The starting design is a 66-residue minibinder with two helices, set against the RacP protein of Pseudonocardiaceae.

Target: MTTMSRRGLPAHVCGEQVRMALMEARPSALTLAQLVSATKMSLSQVRRGLVYLREVLASQHGTPLIWTPGEGYRLSPELDDLIAYARAQFRRNLTQISRLITATIEPHYSWMPDDDWIRLVREQLGGARATFELLKKLNLDEPVTRLRGPKTARRTRR

Starting binder: MDIEIKIKIAKIFRRMSILRYFLAIAQAKKSPPDSEEAIIAKGLAKNYLESYKEFSKKLKELKDER

Here is the predicted structure of the unmutated complex.
């Protein structure tokens, strides 16, 4: 068979279609379903495009792909969005590696202190802490967006 | 160390490399143009992007070993 399958659509093509849809939607985000509709690609192709855009196009152009619960995906050139994205993702990654250390690395590999991967983890955690402190410094001069919660809404009236 | 644990570690640190890149870009943008701070931040961004590429290569090698 000489005809290329639609399933073989290159990742960079999928990524470009997703990028164009996100650029047209700005400043609005698009959900996954909205991306399928806007690009006229399959869900699998949209997901492939999102992976490409997140890891290749965004890294090359400094425009991160941001996901917001309830709103979807967007491309944002705003510096505050980039900082907020980095802060949230760093906290998530620190939680992931901390869980891996306590649940798996320490119980099964603590006896190998000179292992190259144990050394890599230590080095990267040192750098991650320095980066987290930089992130906190960048946020000190910016307004902190927060939802105002009800003060006594949970109090009984009786 | 188990190959699946190595893959998890490499994925996390690849992601951290690109986040460090974004933070260095943010530092450069908050700095005056052509300032020493902007130049240093751009150099750090380049280093973190190279680290991202190195972890991407490491992940490919690990997945090929699986």
């Amino acid at each position: 068979m000489t005809t290329m399958s639609r399933r073989g659509l290159p990742a960079h093509v999928c990524g470009e279609q997703v990028r164009m849809a996100l650029m047209e939607a700005r400043p609005s985000a698009l959900t996954l379903a909205q991306l399928v509709s806007a690009t006229k690609m399959s869900l699998s192709q949209v997901r492939r495009g999102l992976v490409y855009l997140r890891e290749v196009l965004a890294s090359q152009h400094g425009t991160p792909l941001i996901w917001t619960p309830g709103e979807g995906y967007r491309l944002s050139p705003e510096l505050d969005d980039l900082i907020a994205y980095a802060r949230a993702q760093f906290r998530r990654n620190l939680t992931q590696i901390s869980r891996l250390i306590t649940a798996t690395i320490e119980p099964h590999y603590s006896w190998m202190p000179d292992d190259d991967w144990i050394r890599l983890v230590r080095e990267q955690l040192g750098g991650a802490r320095a980066t987290f402190e930089l992130l906190k410094k960048l946020n000190l001069d910016e307004p902190v967006t927060r939802l105002r919660g009800p003060k006594t809404a949970r109090r009984t009236r009786r | 160390m188990d190959i699946e644990i190595k893959i998890k570690i490499a994925k996390i640190f690849r992601r951290m490399s690109i986040l460090r890149y974004f933070l260095a870009i943010a530092q450069a943008k908050k700095s005056p143009p052509d300032s020493e701070e902007a130049i240093i931040a751009k150099g750090l961004a380049k280093n973190y992007l190279e680290s991202y590429k190195e972890f991407s290569k490491k992940l490919k090698e690990l997945k090929d070993e699986r």

The binder's first helix makes most of the contacts, running from target W117 and V121, past I97 and F90, to L79 and L138. Its second helix touches target E55, W117, L120 and Q124.

All structures and outcomes here are computed by a model, and none is measured in an experiment. Each variant is made from the best design so far, called the parent, and compared with it.

## Variant 1

Binder L23 rests against target A86, L134, L135 and L138, and binder A26 against L79, I83 and L138. What does L23I/A26L do?

By the model, the variant is less likely to bind, so the parent stays. I23 touches only target A86 and R87, while L26 trades L138 for L82. Both side chains remain hydrophobic, so shape is the likely problem.

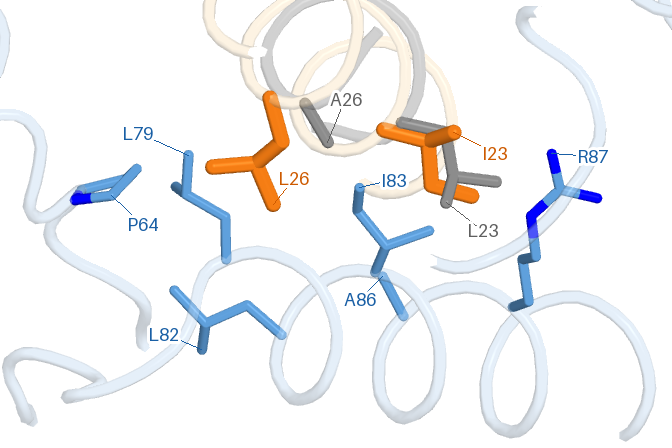
L23I/A26L near target L82, I83, A86 and R87, with old side chains gray, new ones orange and target residues blue. These views use one predicted model apiece and draw its polar contacts as dashes; the text goes by what most predictions agree on, which may be fewer bonds.

## Variant 2

Binder K8 touches target L100, I12 touches N93, Q96 and I97, and F13 touches I97, V121 and Q124. How does K8L/I12Q/F13D fare?

Predicted binding becomes far less likely, and the changes are dropped. The model cannot place this binder reliably, leaving no contacts to read. Putting a charged aspartate into a largely hydrophobic patch is a plausible cause, though it is not tested alone.

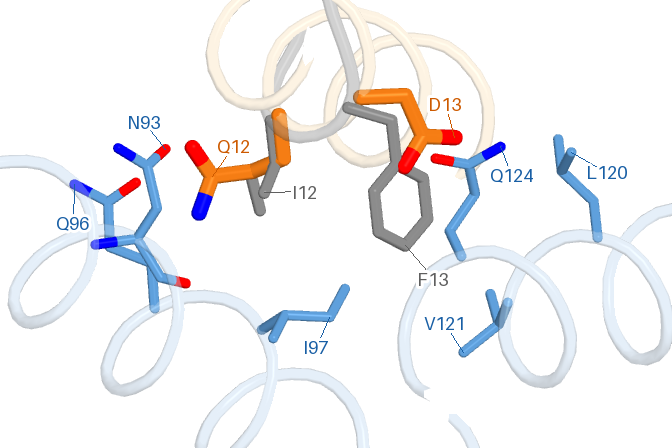
I12Q/F13D laid onto the parent's pose, near target N93, I97, V121 and Q124.

## Variant 3

Binder R20 lies on target F90 and hydrogen-bonds to Q124 and T131. Binder K6 touches target W117, and A26 sits by L79, I83 and L138. What follows from K6M/R20E/A26L?

The model finds this variant far less likely to bind, and the parent stands. The pose shifts, and E20 keeps only target F90. M6 stays on W117, and L26 again swaps L138 for L82. Lost hydrogen bonds and extra bulk at position 26 may both contribute.

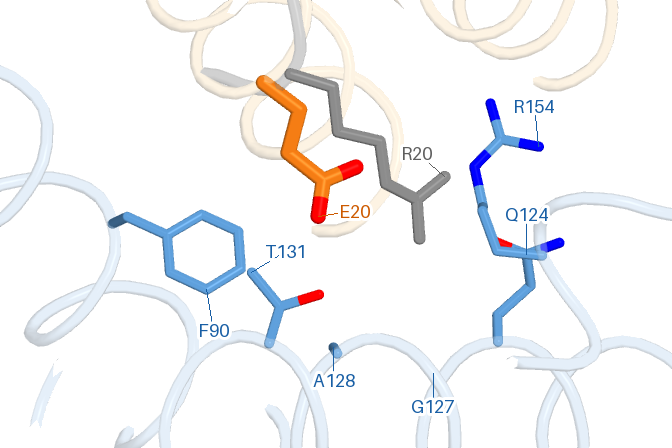
R20E near target F90, Q124 and T131.

## Variant 4

With binder R20 reaching target Q124 and T131, and A26 tucked against L79, I83 and L138, what happens with R20N/A26Y?

Binding is less likely in the model, so neither change is kept. N20 retains target F90 and the T131 hydrogen bond but loses Q124, while Y26 meets P143 instead of L138. Asparagine may be too short, or tyrosine too large.

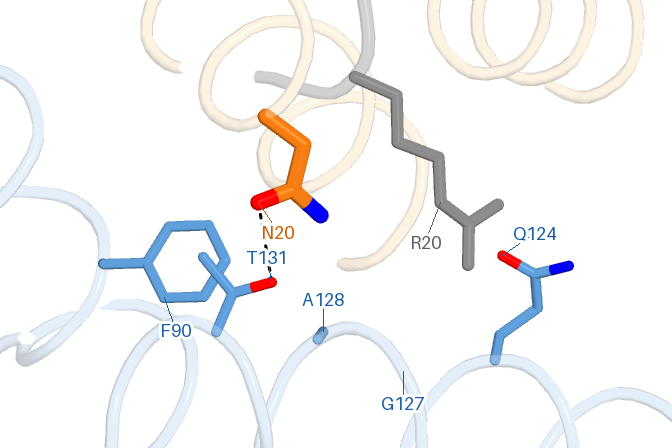
R20N near target F90, Q124 and T131.

## Variant 5

Binder I9 lies against target W117 and V121, and binder I18 against S59. What is the effect of I9V/I18Q?

This variant is far more likely to bind, by the model, and becomes the parent. V9 keeps both partners, while Q18 hydrogen-bonds to target S59 and the backbone of R54. An amide probably suits this polar spot better than a hydrocarbon, although the valine may also help.

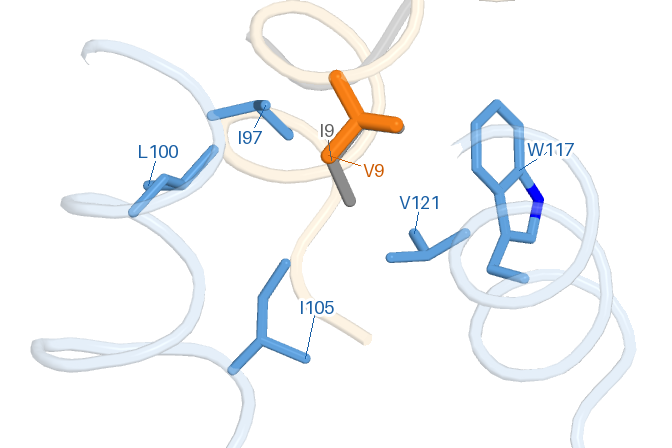
I9V near target I97, W117 and V121.

## Variant 6

Binder R14 grazes target E55, while F22 nestles among target A58, G62, T63, P64 and L82. Where does R14K/F22M lead?

It leaves the design less likely to bind in the model and is set aside. K14 has no stable contact, M22 keeps only target L82, and neighboring binder Y21 loses target S59. The flat ring probably covers the target's loop better than a flexible chain can.

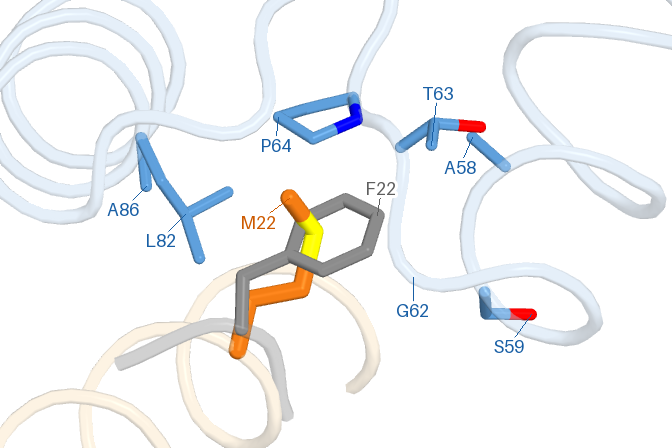
F22M near target A58, G62, T63, P64 and L82.

## Variant 7

Binder K6 leans on target W117, and E37 only brushes target T145. Does K6I/E37S matter?

The modelled likelihood of binding is about the same, and the parent is retained. I6 still touches W117, and S37 has no lasting partner. Isoleucine can apparently stand in for the hydrocarbon part of lysine here.

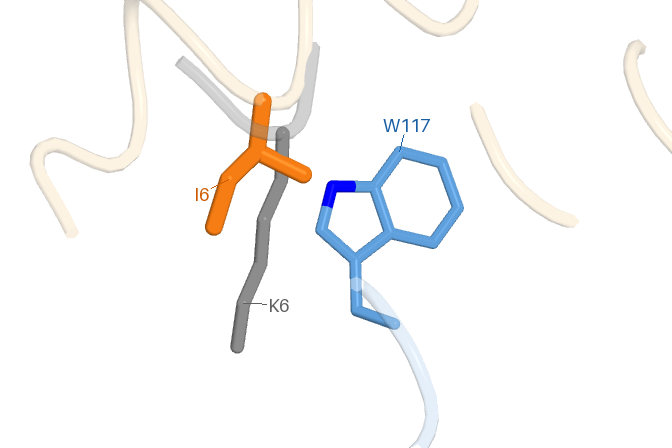
K6I beside target W117.

## Variant 8

Binder K8 touches target L100, F22 covers the target loop from G62 to P64, and L44 skims target V144, L147 and G149. How does K8N/F22Y/L44F compare?

It is far less likely to bind, by the model, and goes no further. N8 and F44 make only faint contacts. Y22 keeps target L82 and hydrogen-bonds to the backbone of A58 and S59, but leaves the loop, and binder Q18 and Y21 each lose a backbone hydrogen bond. The new bonds may not repay those losses.

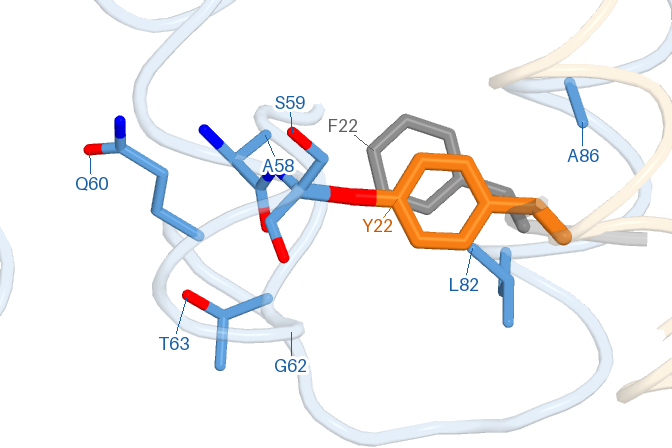
F22Y near target A58, S59, G62 and L82.

## Variant 9

Binder L19 touches target A86, Q89 and F90. Binder R20 hydrogen-bonds to target G127 and T131, and Q27 rests on P143 and V144. What comes of L19A/R20Q/Q27F?

The model rates it more likely to bind, and all three changes pass into the new parent. A19 keeps target Q89 and F90, and Q20 keeps F90 and the T131 hydrogen bond. F27 settles on target L134, K137 and L138, while binder R15 gains hydrogen bonds to N93 and Q96. Added hydrophobic cover and less crowding around F90 could both help, but their effects cannot be separated.

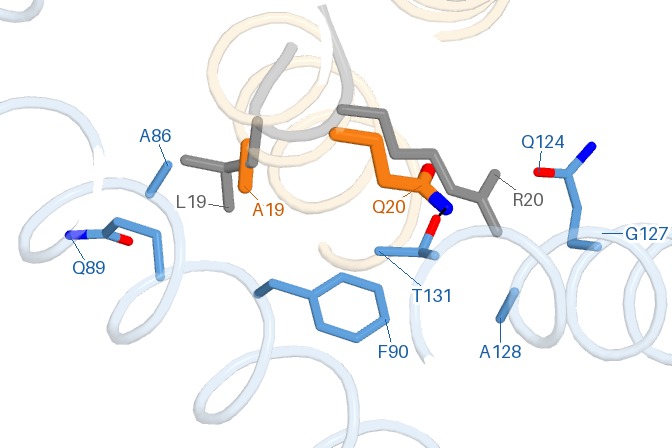
L19A/R20Q near target A86, Q89, F90 and T131.

## Variant 10

Binder R14 now forms a salt bridge with target E55, R15 bonds to N93 and Q96, and A26 touches L82 and I83. What does R14Q/R15Q/A26V bring?

Computed binding becomes less likely, so the parent remains. Q14 loses the salt bridge, Q15 bonds only to target N93, and V26 keeps the same neighbors. The missing polar links may be responsible, as may the bulkier valine.

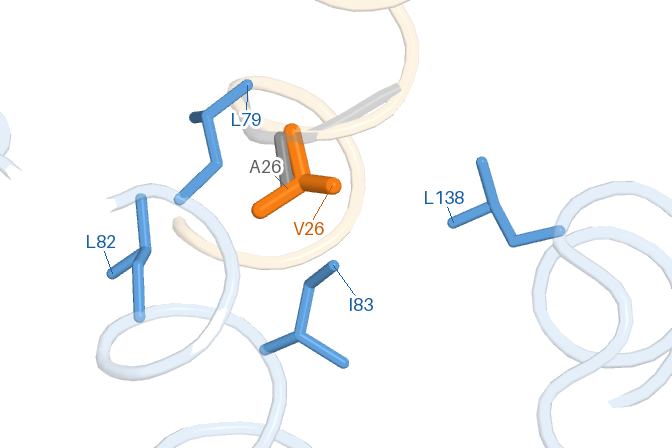
A26V near target L79, L82, I83 and L138.

## Variant 11

Binder F22 contacts target A58, G62, T63, P64, L82 and Y85, while binder A41 has no regular partner. How does F22Y/A41G turn out?

The variant is about as likely to bind, by the model, and is not adopted. Y22 keeps all those contacts except A58, and G41 stays off the interface. Tyrosine seems acceptable as long as its ring stays on the loop.

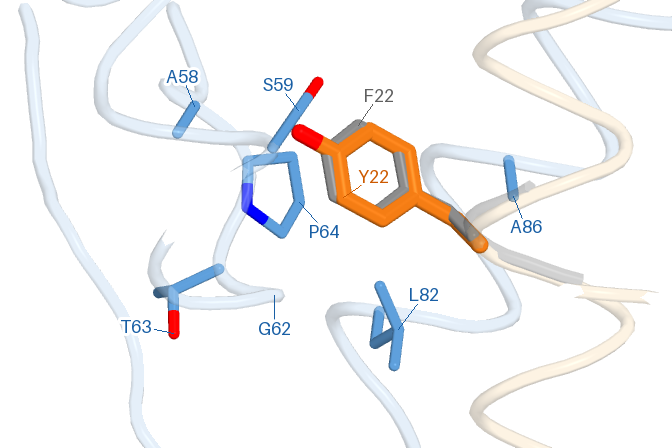
F22Y near target G62, T63, P64 and L82.

## Variant 12

Binder I12 sits on target N93, Q96 and I97, and R14 pairs with target E55. What happens with I12H/R14K?

The model sees little difference in the likelihood of binding, and the parent stays. K14 preserves the salt bridge. H12 keeps target Q96 and I97 and hydrogen-bonds to N93, perhaps offsetting the bonds that binder R15 loses to N93 and Q96.

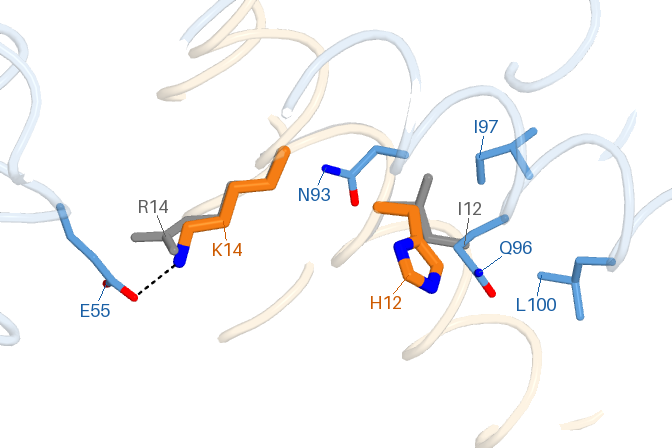
I12H/R14K near target E55, N93, Q96 and I97.

## Variant 13

Binder K8 and K29 touch target L100 and L79 respectively, and binder E37 has no consistent contact. Does K8S/K29R/E37D shift the balance?

Predicted binding is about as likely as before, and the changes are not carried forward. S8 nearly loses target L100, R29 keeps L79 and bonds to the backbone of P77, and D37 meets T145. These peripheral contacts probably count for little, or cancel out.

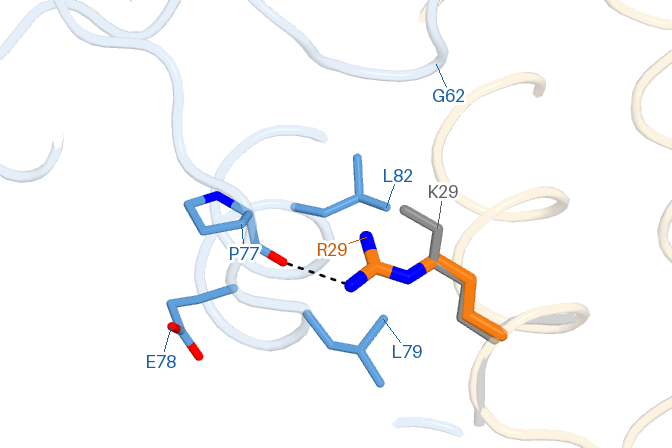
K29R near target P77, E78 and L79.

## Variant 14

Binder F22 covers the target loop around T63, A26 faces target L82 and I83, and K30 spans L79 and L138. What is the result of F22M/A26V/K30I?

By the model, binding is far less likely, and the variant is discarded. M22 holds only target P64 and Y85, V26 adds L79, and I30 loses L138. Binder R14 and Q18 also lose their polar links to target E55, R54 and S59. Removing the ring may unsettle this whole region, though the other changes could share the blame.

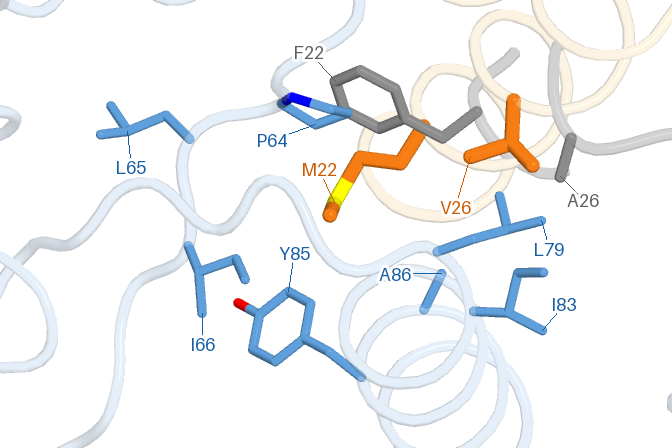
F22M/A26V near target P64, L79, I83 and Y85.

## Variant 15

Binder A19 and Q20 flank target F90, Q20 bonds to T131, and F22 lies on the target loop. How does A19L/Q20R/F22Y, which restores two starting residues, perform?

It comes out far less likely to bind in the model, leaving the parent in place. L19 regains target A86 and R20 bonds to Q124 and T131, but Y22 keeps only L82, and binder R15 loses its bonds to N93 and Q96. The larger residues at 19 and 20 may keep tyrosine from seating on the loop, which would also fit variants 8 and 11.

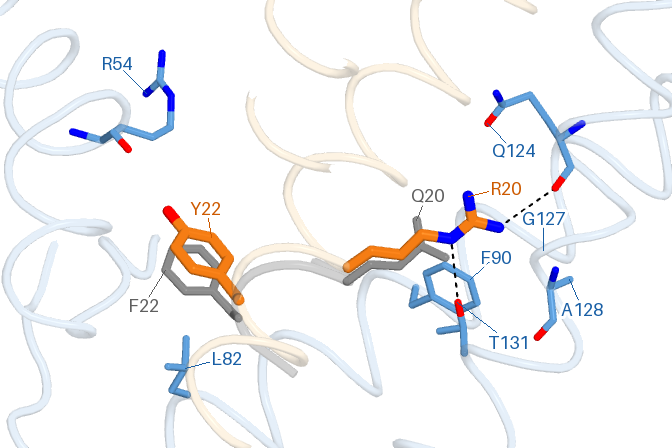
Q20R/F22Y near target L82, F90, Q124 and T131.

## Variant 16

Binder K30 rests on target L79 and L138, and Y48 hydrogen-bonds to target T131. What does K30R/Y48F do?

The computed chance of binding hardly moves, so the parent is kept. R30 adds a salt bridge to target D80, a hydrogen bond to the L138 backbone and contact with L147. F48, lacking a hydroxyl, loses the T131 bond. Gain and loss may balance, or both may be minor.

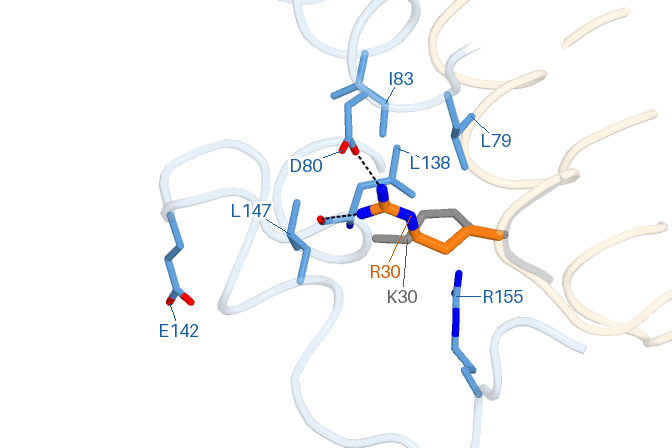
K30R near target L79, D80, L138 and L147.

## Variant 17

Binder I12 touches target N93, Q96 and I97, L23 lies against A86 and L135, and Y48 bonds to T131. How does I12M/L23Q/Y48K fare?

The model makes it far less likely to bind, and the parent stands. M12 loses target N93, Q23 loses A86, and K48 touches T131 without a hydrogen bond. Binder R15 also loses its bonds to target N93 and Q96. A polar amide in the hydrophobic site of position 23 is a plausible cost, though no variant isolates it.

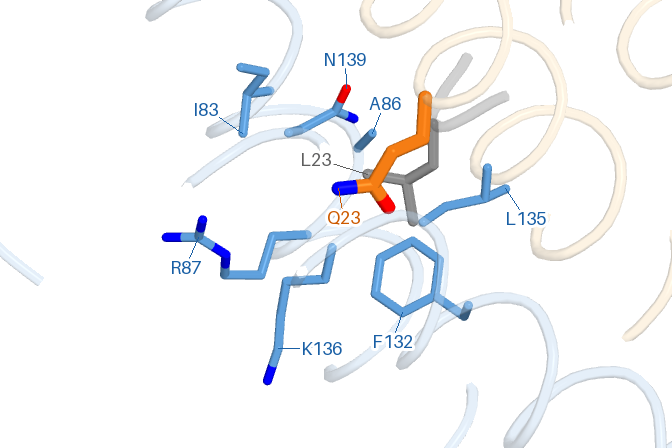
L23Q near target A86, R87 and L135.

## What the predictions favor

The best design overall is variant 9, which carries I9V/I18Q/L19A/R20Q/Q27F. By the model it is far more likely to bind than the starting design, and its interface is predicted with confidence.

Final binder: MDIEIKIKVAKIFRRMSQAQYFLAIAFAKKSPPDSEEAIIAKGLAKNYLESYKEFSKKLKELKDER

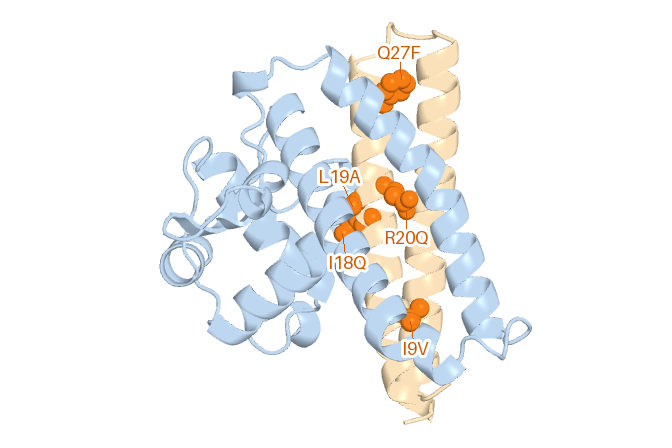
The whole final complex, with the target pale blue, the binder pale orange and the side chains of I9V/I18Q/L19A/R20Q/Q27F as orange spheres.

Because changes always come in groups, preferences at single positions are inferences. The predictions favor a hydrophobic stripe along the binder's first helix: V9 on target W117, F13 on I97 and V121, M16 on F90 and L94, L23 on A86 and L135, and F27 on L134 and L138. They also favor an aromatic ring at binder position 22, seated on the target loop from G62 to P64, and small side chains at 19 and 26.

Beside that stripe, the favored contacts are polar. Binder Q18 bonds to target R54 and S59, Q20 to T131, and R15 to N93 and Q96, while a positive residue at 14 pairs with target E55. Binder positions 6, 8, 29, 37 and 41 appear more forgiving.

The predictions argue against methionine at 22, tyrosine there alongside L19 and R20, and extra bulk at 26. They also disfavor designs with an acidic residue at 13 or 20, or with isoleucine or glutamine in place of the leucine at 23.